Shaping a nanobody against a Paenibacillaceae dehydrogenase

The target is a dehydrogenase from Paenibacillaceae, or possibly one domain of it. The site considered here comprises its N-terminal loop and a mostly helical surface formed by the second half of the chain. Every structure and change in binding described below is calculated, not measured.

The target sequence is: MKMFQEKHSSQLPNPRSIRRACGKELYRTVKRLKQHIPAALVEQAEQLYVKRVFGNLIWITENRSNRKVLADWWDEEISEEIALLWNVDRTKLMQAFRDAFGG

The starting binder, a nanobody, is: EVQLVESGGGLVQPGGSLRLSCAASGFTRIRYYYIHWVRRAPGKGEELVARINPYSGNTYYADSVKGRFTISADISKNTAYLQMNSLRVEDTAVYYCARAQRFVFDGIVYESGDHWGQGTLVTVSS

Structure prediction before any mutation:
Amino acid sequence: MKMFQEKHSSQLPNPRSIRRACGKELYRTVKRLKQHIPAALVEQAEQLYVKRVFGNLIWITENRSNRKVLADWWDEEISEEIALLWNVDRTKLMQAFRDAFGG
Amino acid sequence: EVQLVESGGGLVQPGGSLRLSCAASGFTRIRYYYIHWVRRAPGKGEELVARINPYSGNTYYADSVKGRFTISADISKNTAYLQMNSLRVEDTAVYYCARAQRFVFDGIVYESGDHWGQGTLVTVSS
Repeated sequence: MKMFQEKHSSQLPNPRSIRRACGKELYRTVKRLKQHIPAALVEQAEQLYVKRVFGNLIWITENRSNRKVLADWWDEEISEEIALLWNVDRTKLMQAFRDAFGG
Repeated sequence: EVQLVESGGGLVQPGGSLRLSCAASGFTRIRYYYIHWVRRAPGKGEELVARINPYSGNTYYADSVKGRFTISADISKNTAYLQMNSLRVEDTAVYYCARAQRFVFDGIVYESGDHWGQGTLVTVSS
């Protein structure tokens, strides 16, 4: 693994804002599923989602104006794991997420 | 598992051109990641040659290759390319492609490749 370093501008969202946004998006997604998801599993999904956003934050920020692309990313990289965690249909999960996210 | 396959290397004379390809196979997707081209010349360390964000089109080039090399990506083919023009003997190296992420820790941007190809040899010699 090759590591490169550069000082980044302060234009990136702060960690607390990111966690809040992820939590809000998942909460809205659960509401749209109209299915009970235990709070502990919602929290686990939030932790997974937050980790994935931090791991790709610069790419996400570069595409921030294209919500469809960001939702496509969520579907292809995140939705399967959450669908398994919550024991829900992946297609229904993704529809609920796109409605909640606006993508 | 992510799999990347480089192709297009070979022997070329100075001033010549080559086009390298980096094809992702299996379930590998490049469209949500940066793609790097990294080279390693004999007896030397690794040099980041070029980077692209396939959706934004944002690119980076090492000073040693600016104006001569062009990185591109075709999302529909799940493939990245490196067009190398005006080749020089010092461009001789094994060229690797990597799928990479850029992230921030403590105000510093880090770039890390999570999957690498096996490399393709480029030899520039008269």

Residues are numbered sequentially along each chain, without an antibody numbering scheme. Each variant is made from the best design so far and compared with it. Initially that is the starting nanobody, which has no reliably predicted position on the target.

The mutation Q101R, in CDR3, leaves the modelled interaction about the same and is not kept. It adds length and positive charge, but neither version docks convincingly, so there are no contacts to compare.

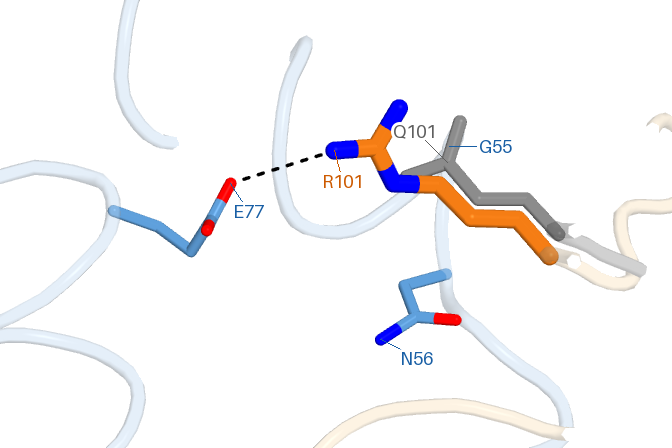
Q101R near target Gly55, Asn56 and Glu77, with the old side chain gray, the new one orange and target residues blue. In every panel, a dashed line is a polar contact in that particular model; the text follows the consensus of the predictions, so the two can differ.

With R102N and G107P, both in CDR3, the modelled interaction gets weaker. The pair removes a charge and restricts the loop's backbone, though without a dependable placement the cause stays unknown.

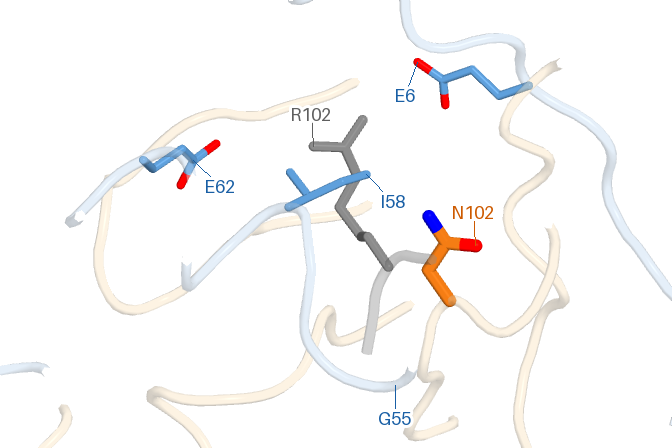
R102N beside target Glu6, Gly55, Ile58 and Glu62.

Combining Y34R in CDR1 with Y110T in CDR3 also weakens the modelled interaction. Two aromatic rings are lost, but the docking is too uncertain to say what they touched.

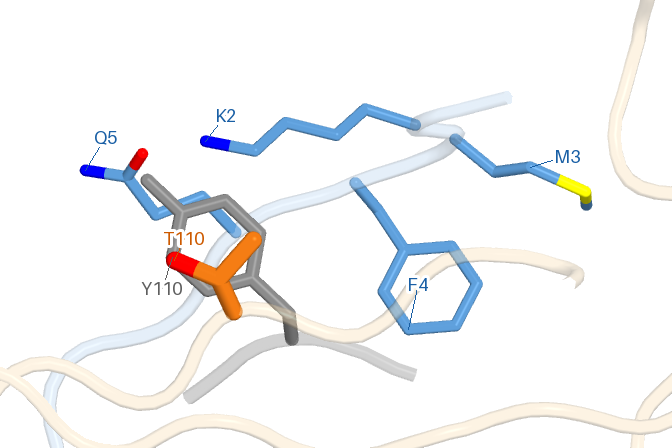
Y110T with target Lys2, Met3, Phe4 and Gln5.

The CDR3 pair R102K and F103M gives a weaker modelled interaction. Charge and hydrophobic character are broadly conserved, and no trustworthy contacts explain the decline. The starting design remains the best so far.

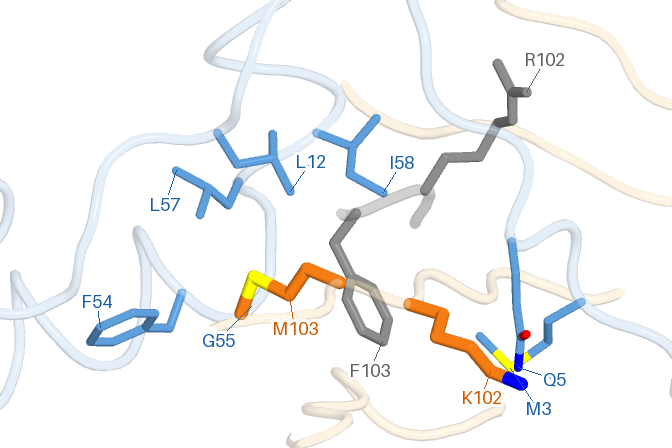
R102K and F103M near target Met3, Phe54 and Ile58, with the old binder laid onto the new pose.

A variant carrying Y32F in CDR1, Y55N in CDR2, and Q101R and E111S in CDR3 makes the modelled interaction stronger and becomes the best design so far. The nanobody now settles into a defined position. Its Phe32 lies against target Trp59, Asp72, Trp73 and Glu76, where the tryptophans plausibly suit a nonpolar ring, and its Asn55 rests on target Val69. Binder Ser111 pairs its backbone with that of target Phe4 and hydrogen-bonds to target Glu6, while Arg101 only grazes target Gly55, Asn56 and Glu77. Q101R did little alone, but the gain cannot be assigned to any single mutation.

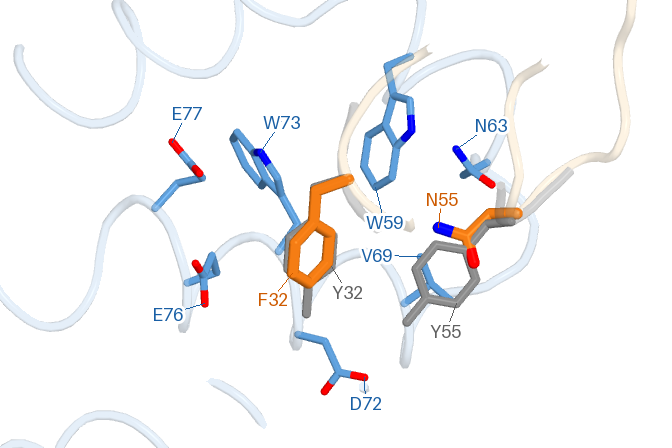
Y32F and Y55N among target Trp59, Asn63, Val69, Asp72, Trp73 and Glu76.

N53D, in CDR2, strengthens the modelled interaction and is carried forward. Binder Asn53 hydrogen-bonds to target Glu62, whereas Asp53 bonds to target Trp59 and Asn63. A carboxylate can accept hydrogen bonds from both an indole and an amide, which probably outweighs its closeness to the like charge of Glu62. Elsewhere, binder Tyr34 loses its packing and Asn58 its hydrogen bond with that glutamate.

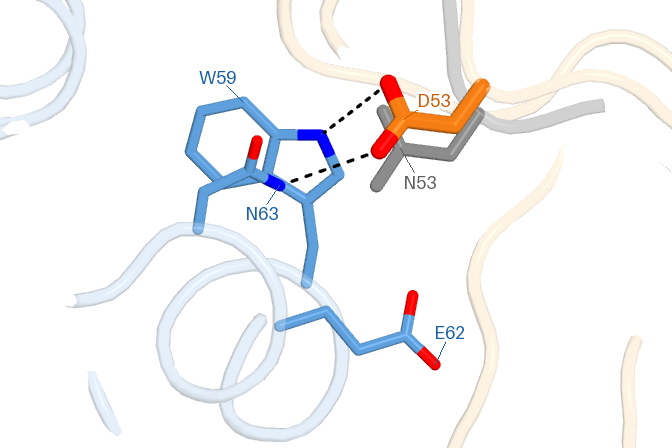
N53D with target Trp59, Glu62 and Asn63.

The modelled interaction becomes far weaker with Y34G and R102W, which are discarded. Binder Tyr34 lies on target Trp59 and hydrogen-bonds to Glu62, while glycine hardly reaches the tryptophan. Binder Arg102 forms salt bridges with target Glu6 and Glu62; Trp102 offers a hydrogen bond to Glu6 and packing on target Ile58 and Trp59. Both mutations take a partner from Glu62, which may leave its charge poorly compensated.

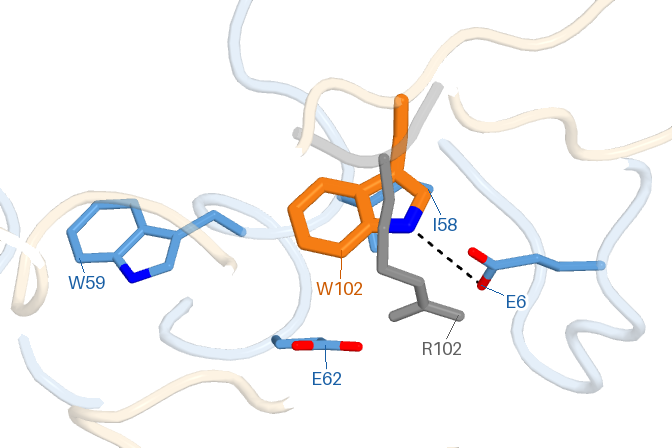
R102W among target Glu6, Ile58, Trp59 and Glu62.

Together, V109I and G113L in CDR3 yield a stronger modelled interaction, and both are kept. Binder Ile109 preserves valine's backbone bond to target Glu6 and its packing on Glu6 and Ile58, touching His8 in place of Ser9. Where binder Gly113 merely brushes target Lys2, Leu113 makes a backbone bond with it and covers target Phe4. Binder Glu46 also gains a salt bridge to Lys2, and Arg102 gains backbone bonds to target Leu57 and Ile58. The added nonpolar bulk may seat CDR3 more snugly along the target's loop.

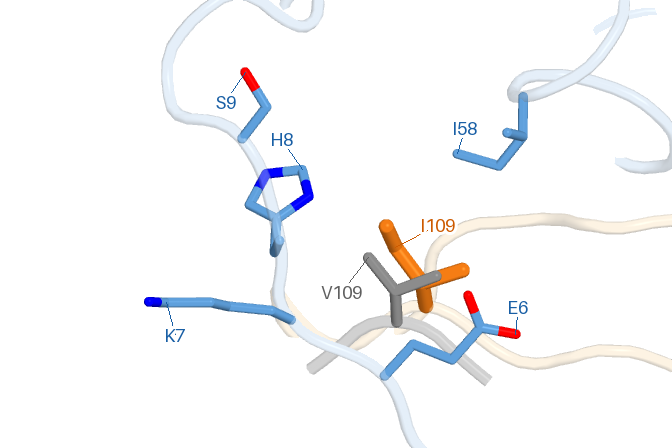
V109I alongside target Glu6, His8, Ser9 and Ile58.

Introducing F32K, I109F and S111F makes the modelled interaction far weaker. The nanobody no longer docks reliably, so only the old contacts offer clues. Lysine replaces the ring that lay against the target's tryptophans, and bulky rings arrive where CDR3 pairs with the backbone of target Phe4 and Glu6. Any of these could be disruptive, and none is retained.

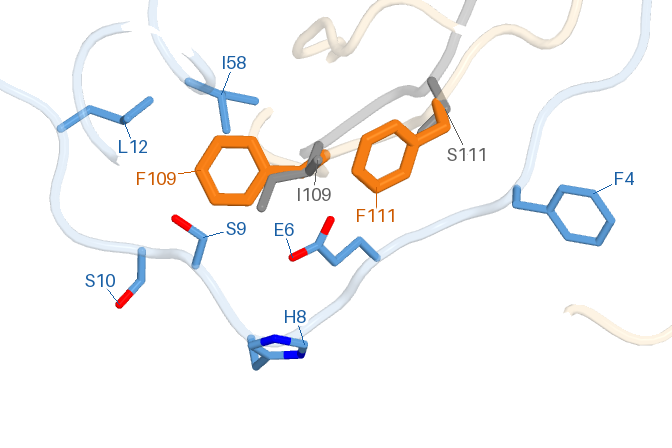
I109F and S111F near target Phe4, Glu6, His8 and Ile58.

N55D with the CDR3 mutation S112A greatly weakens the modelled interaction and is set aside. Binder Asp55 still rests on target Val69 but loses asparagine's hydrogen bond to target Asn63. Aspartate lacks the amide donor and adds negative charge close to binder Asp53, both possible costs. Ala112 lies against target Met1 and Met3, where serine only skimmed Met1 and Lys2.

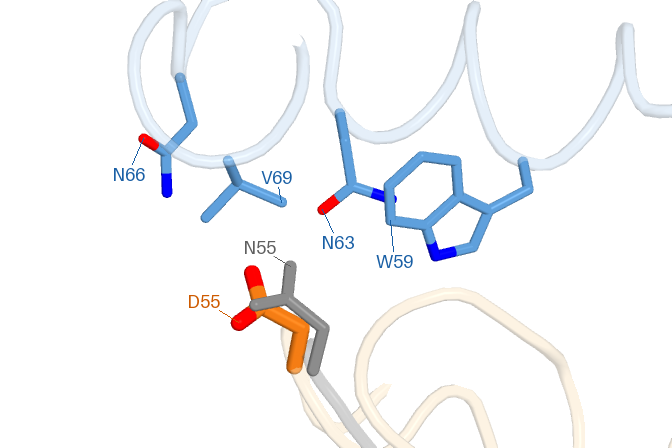
N55D with target Trp59, Asn63, Asn66 and Val69.

S112E alone leaves the modelled interaction essentially unchanged, so serine stays. Glutamate picks up the same packing on target Met1 and Met3 as alanine, with no evident benefit. This tolerance suggests, without proving, that N55D was the costly half of the previous pair.

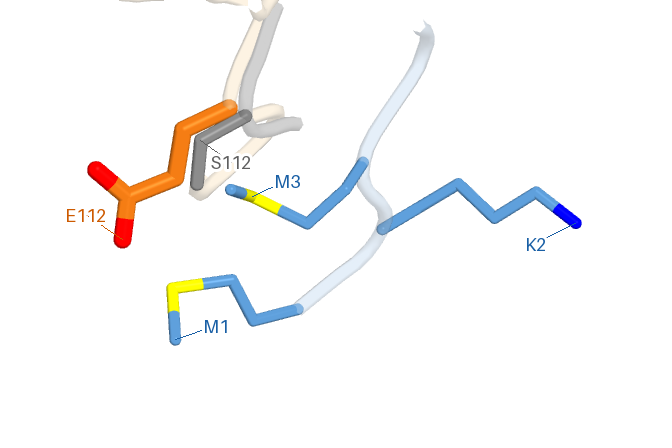
S112E beside target Met1, Lys2 and Met3.

The CDR3 mutations R102Q, F105E and I108V produce a stronger modelled interaction and a new best design so far. Binder Gln102 gives up arginine's salt bridge with target Glu6. It forms a backbone bond with target Phe54, and both packs against target Leu57 and Ile58 and hydrogen-bonds to their backbone, a role suited to a neutral amide. Binder Glu105 just reaches target Met3, where phenylalanine had no lasting contact, and Val108 sits on target Gln5 as isoleucine did. Binder Tyr33 and Tyr34 gain packing, and Asp53 is no longer close to target Glu62, although Glu46 loses its salt bridge. The three mutations share the credit.

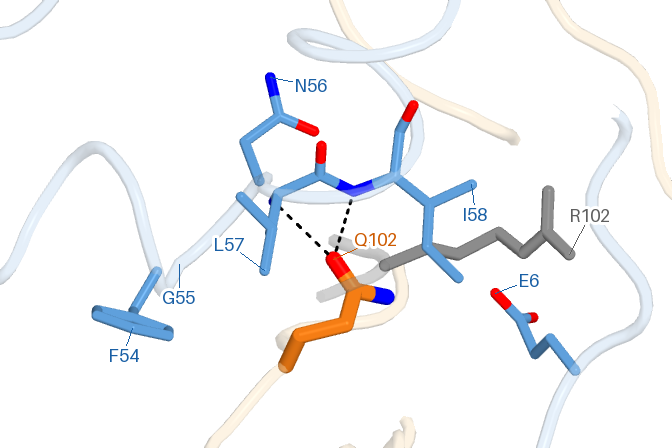
R102Q near target Glu6, Phe54, Leu57 and Ile58, with the old binder laid onto the new pose.

With R51L in CDR2, the modelled interaction gets weaker, and arginine is retained. Binder Arg51 hydrogen-bonds to the backbone of target Lys7. Leucine, shorter and without a side-chain donor, makes no persistent contact, and the bond from binder Tyr34 to target Glu62 also disappears. These losses probably account for the decline.

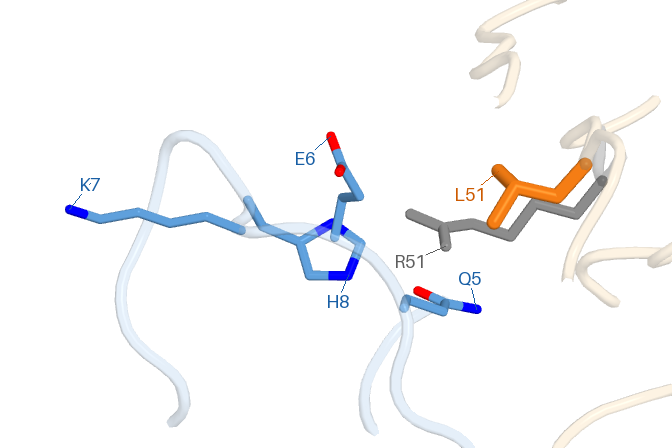
R51L with target Gln5, Glu6, Lys7 and His8.

D53V leaves the modelled interaction far weaker and is rejected. Valine touches target Trp59 and Glu62 but cannot reproduce aspartate's hydrogen bonds to Trp59 and Asn63, and binder Tyr34 loses its packing on the tryptophan. Taken with N53D, this suggests that the position needs a good hydrogen-bond acceptor more than nonpolar contact.

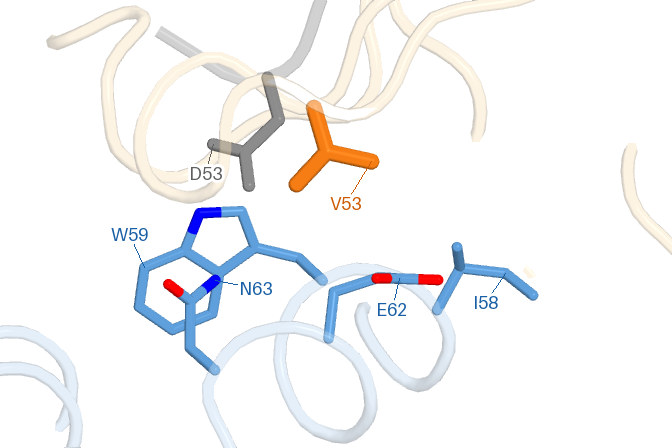
D53V among target Ile58, Trp59, Glu62 and Asn63.

A weaker modelled interaction follows from A100G, F103V, E105D and S112R, all in CDR3, and none is adopted. Binder Gly100 and Asp105 lose the faint contacts of their predecessors, and Val103 scarcely reaches target Met3, on which phenylalanine rested. Arg112 meets that methionine but gives up serine's bond to the backbone of target Lys2. The whole nanobody shifts, further obscuring the individual effects.

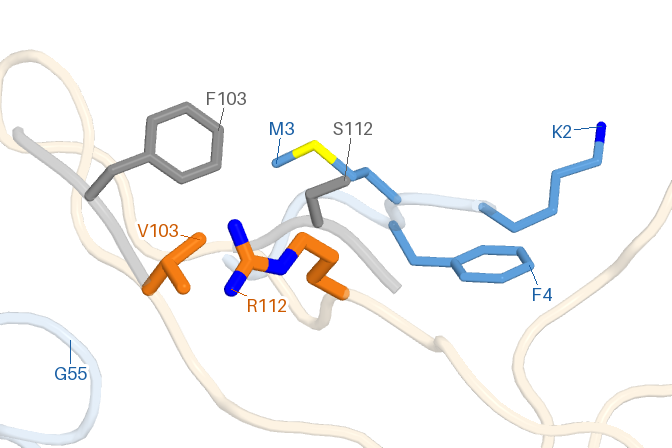
S112R and F103V near target Lys2, Met3, Phe4 and Gly55.

Pairing A100Y with Y110V makes the modelled interaction much weaker, and both are dropped. Despite its size, binder Tyr100 makes only glancing contact, much like alanine. Binder Tyr110 spans target Met3, Phe4 and Gln5, whereas valine reaches only Gln5. The nanobody moves, breaking hydrogen bonds from its His36 to target Glu6 and from its Glu46 to target Met1. Lost aromatic coverage, crowding at position 100, or both could be responsible.

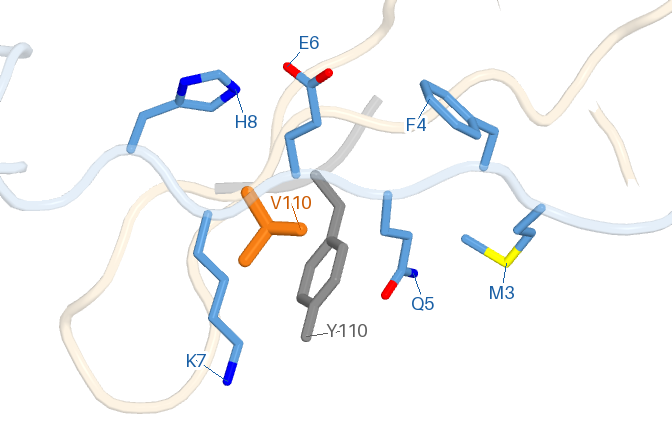
Y110V alongside target Met3, Phe4, Gln5 and Glu6.

With F32R and L113N, the modelled interaction is far weaker and the best design so far stands. The binder loses its defined placement. Polar side chains replace both Phe32, which lay against target Trp59, Val69 and Trp73, and Leu113, which covered target Phe4, so hydrophobic packing probably suffers in both parts of the site.

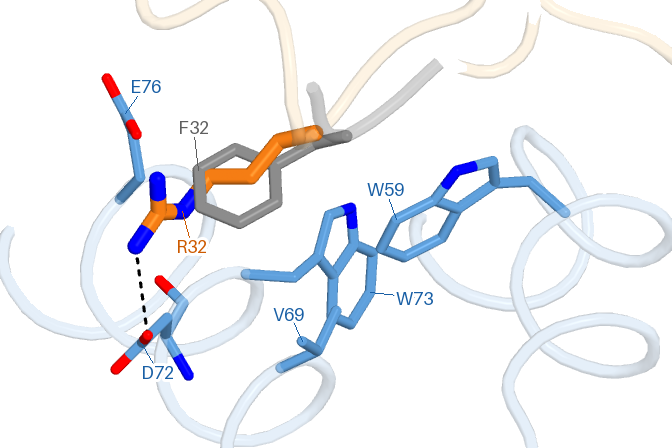
F32R with target Trp59, Val69, Asp72, Trp73 and Glu76.

F32L and Y33T in CDR1, combined with D53H and N58K in CDR2, greatly weaken the modelled interaction. No credible docking remains. The variant removes the rings of binder Phe32 and Tyr33, the latter bonded to target Glu77. It also replaces Asp53 and Asn58, which between them hydrogen-bond to target Trp59, Asn63 and Glu62. The cost of each cannot be separated.

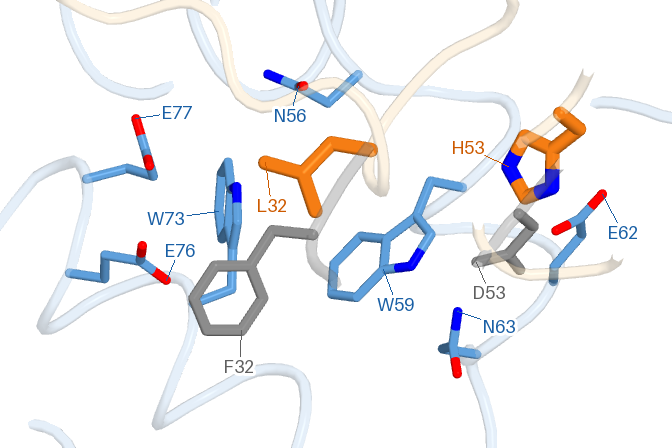
F32L and D53H among target Asn56, Trp59, Glu62, Asn63 and Trp73.

The best design overall carries Y32F, N53D, Y55N, Q101R, R102Q, F105E, I108V, V109I, E111S and G113L. Its modelled interaction is far stronger than that of the starting nanobody, and its interface is predicted with moderate confidence.

Its sequence is: EVQLVESGGGLVQPGGSLRLSCAASGFTRIRFYYIHWVRRAPGKGEELVARIDPNSGNTYYADSVKGRFTISADISKNTAYLQMNSLRVEDTAVYYCARARQFVEDGVIYSSLDHWGQGTLVTVSS

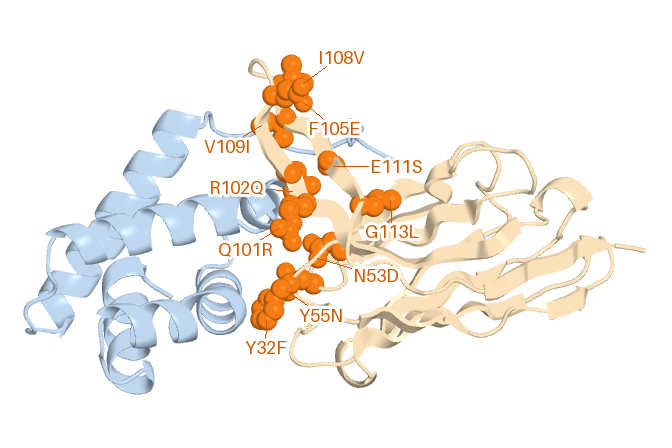
The whole final complex, with the target pale blue, the binder pale orange and side chains that differ from the start as orange spheres.

On the target's helical surface, the predictions favor aromatic packing flanked by hydrogen bonds. Binder Phe32 lies against target Trp59 and Trp73, and tyrosines at binder positions 33 and 34 bond to target Glu77 and Glu62. Single mutations give the clearest support to aspartate at binder position 53, facing target Trp59 and Asn63, and arginine at 51, reaching the backbone of target Lys7. Evidence from combined mutations points to neutral amides at binder positions 55 and 102.

Along the target's N-terminal loop, the predictions favor a CDR3 with a small polar residue at 111, pairing with the target backbone, and hydrophobic or aromatic side chains at 103, 109, 110 and 113. They argue against aliphatic replacements at binder positions 51 and 53. Less certainly, because the mutations came in groups, they also disfavor a charged or aliphatic residue at 32, an acid at 55, bulky rings at 100, 109 or 111, and loss of the tyrosines at 34 and 110.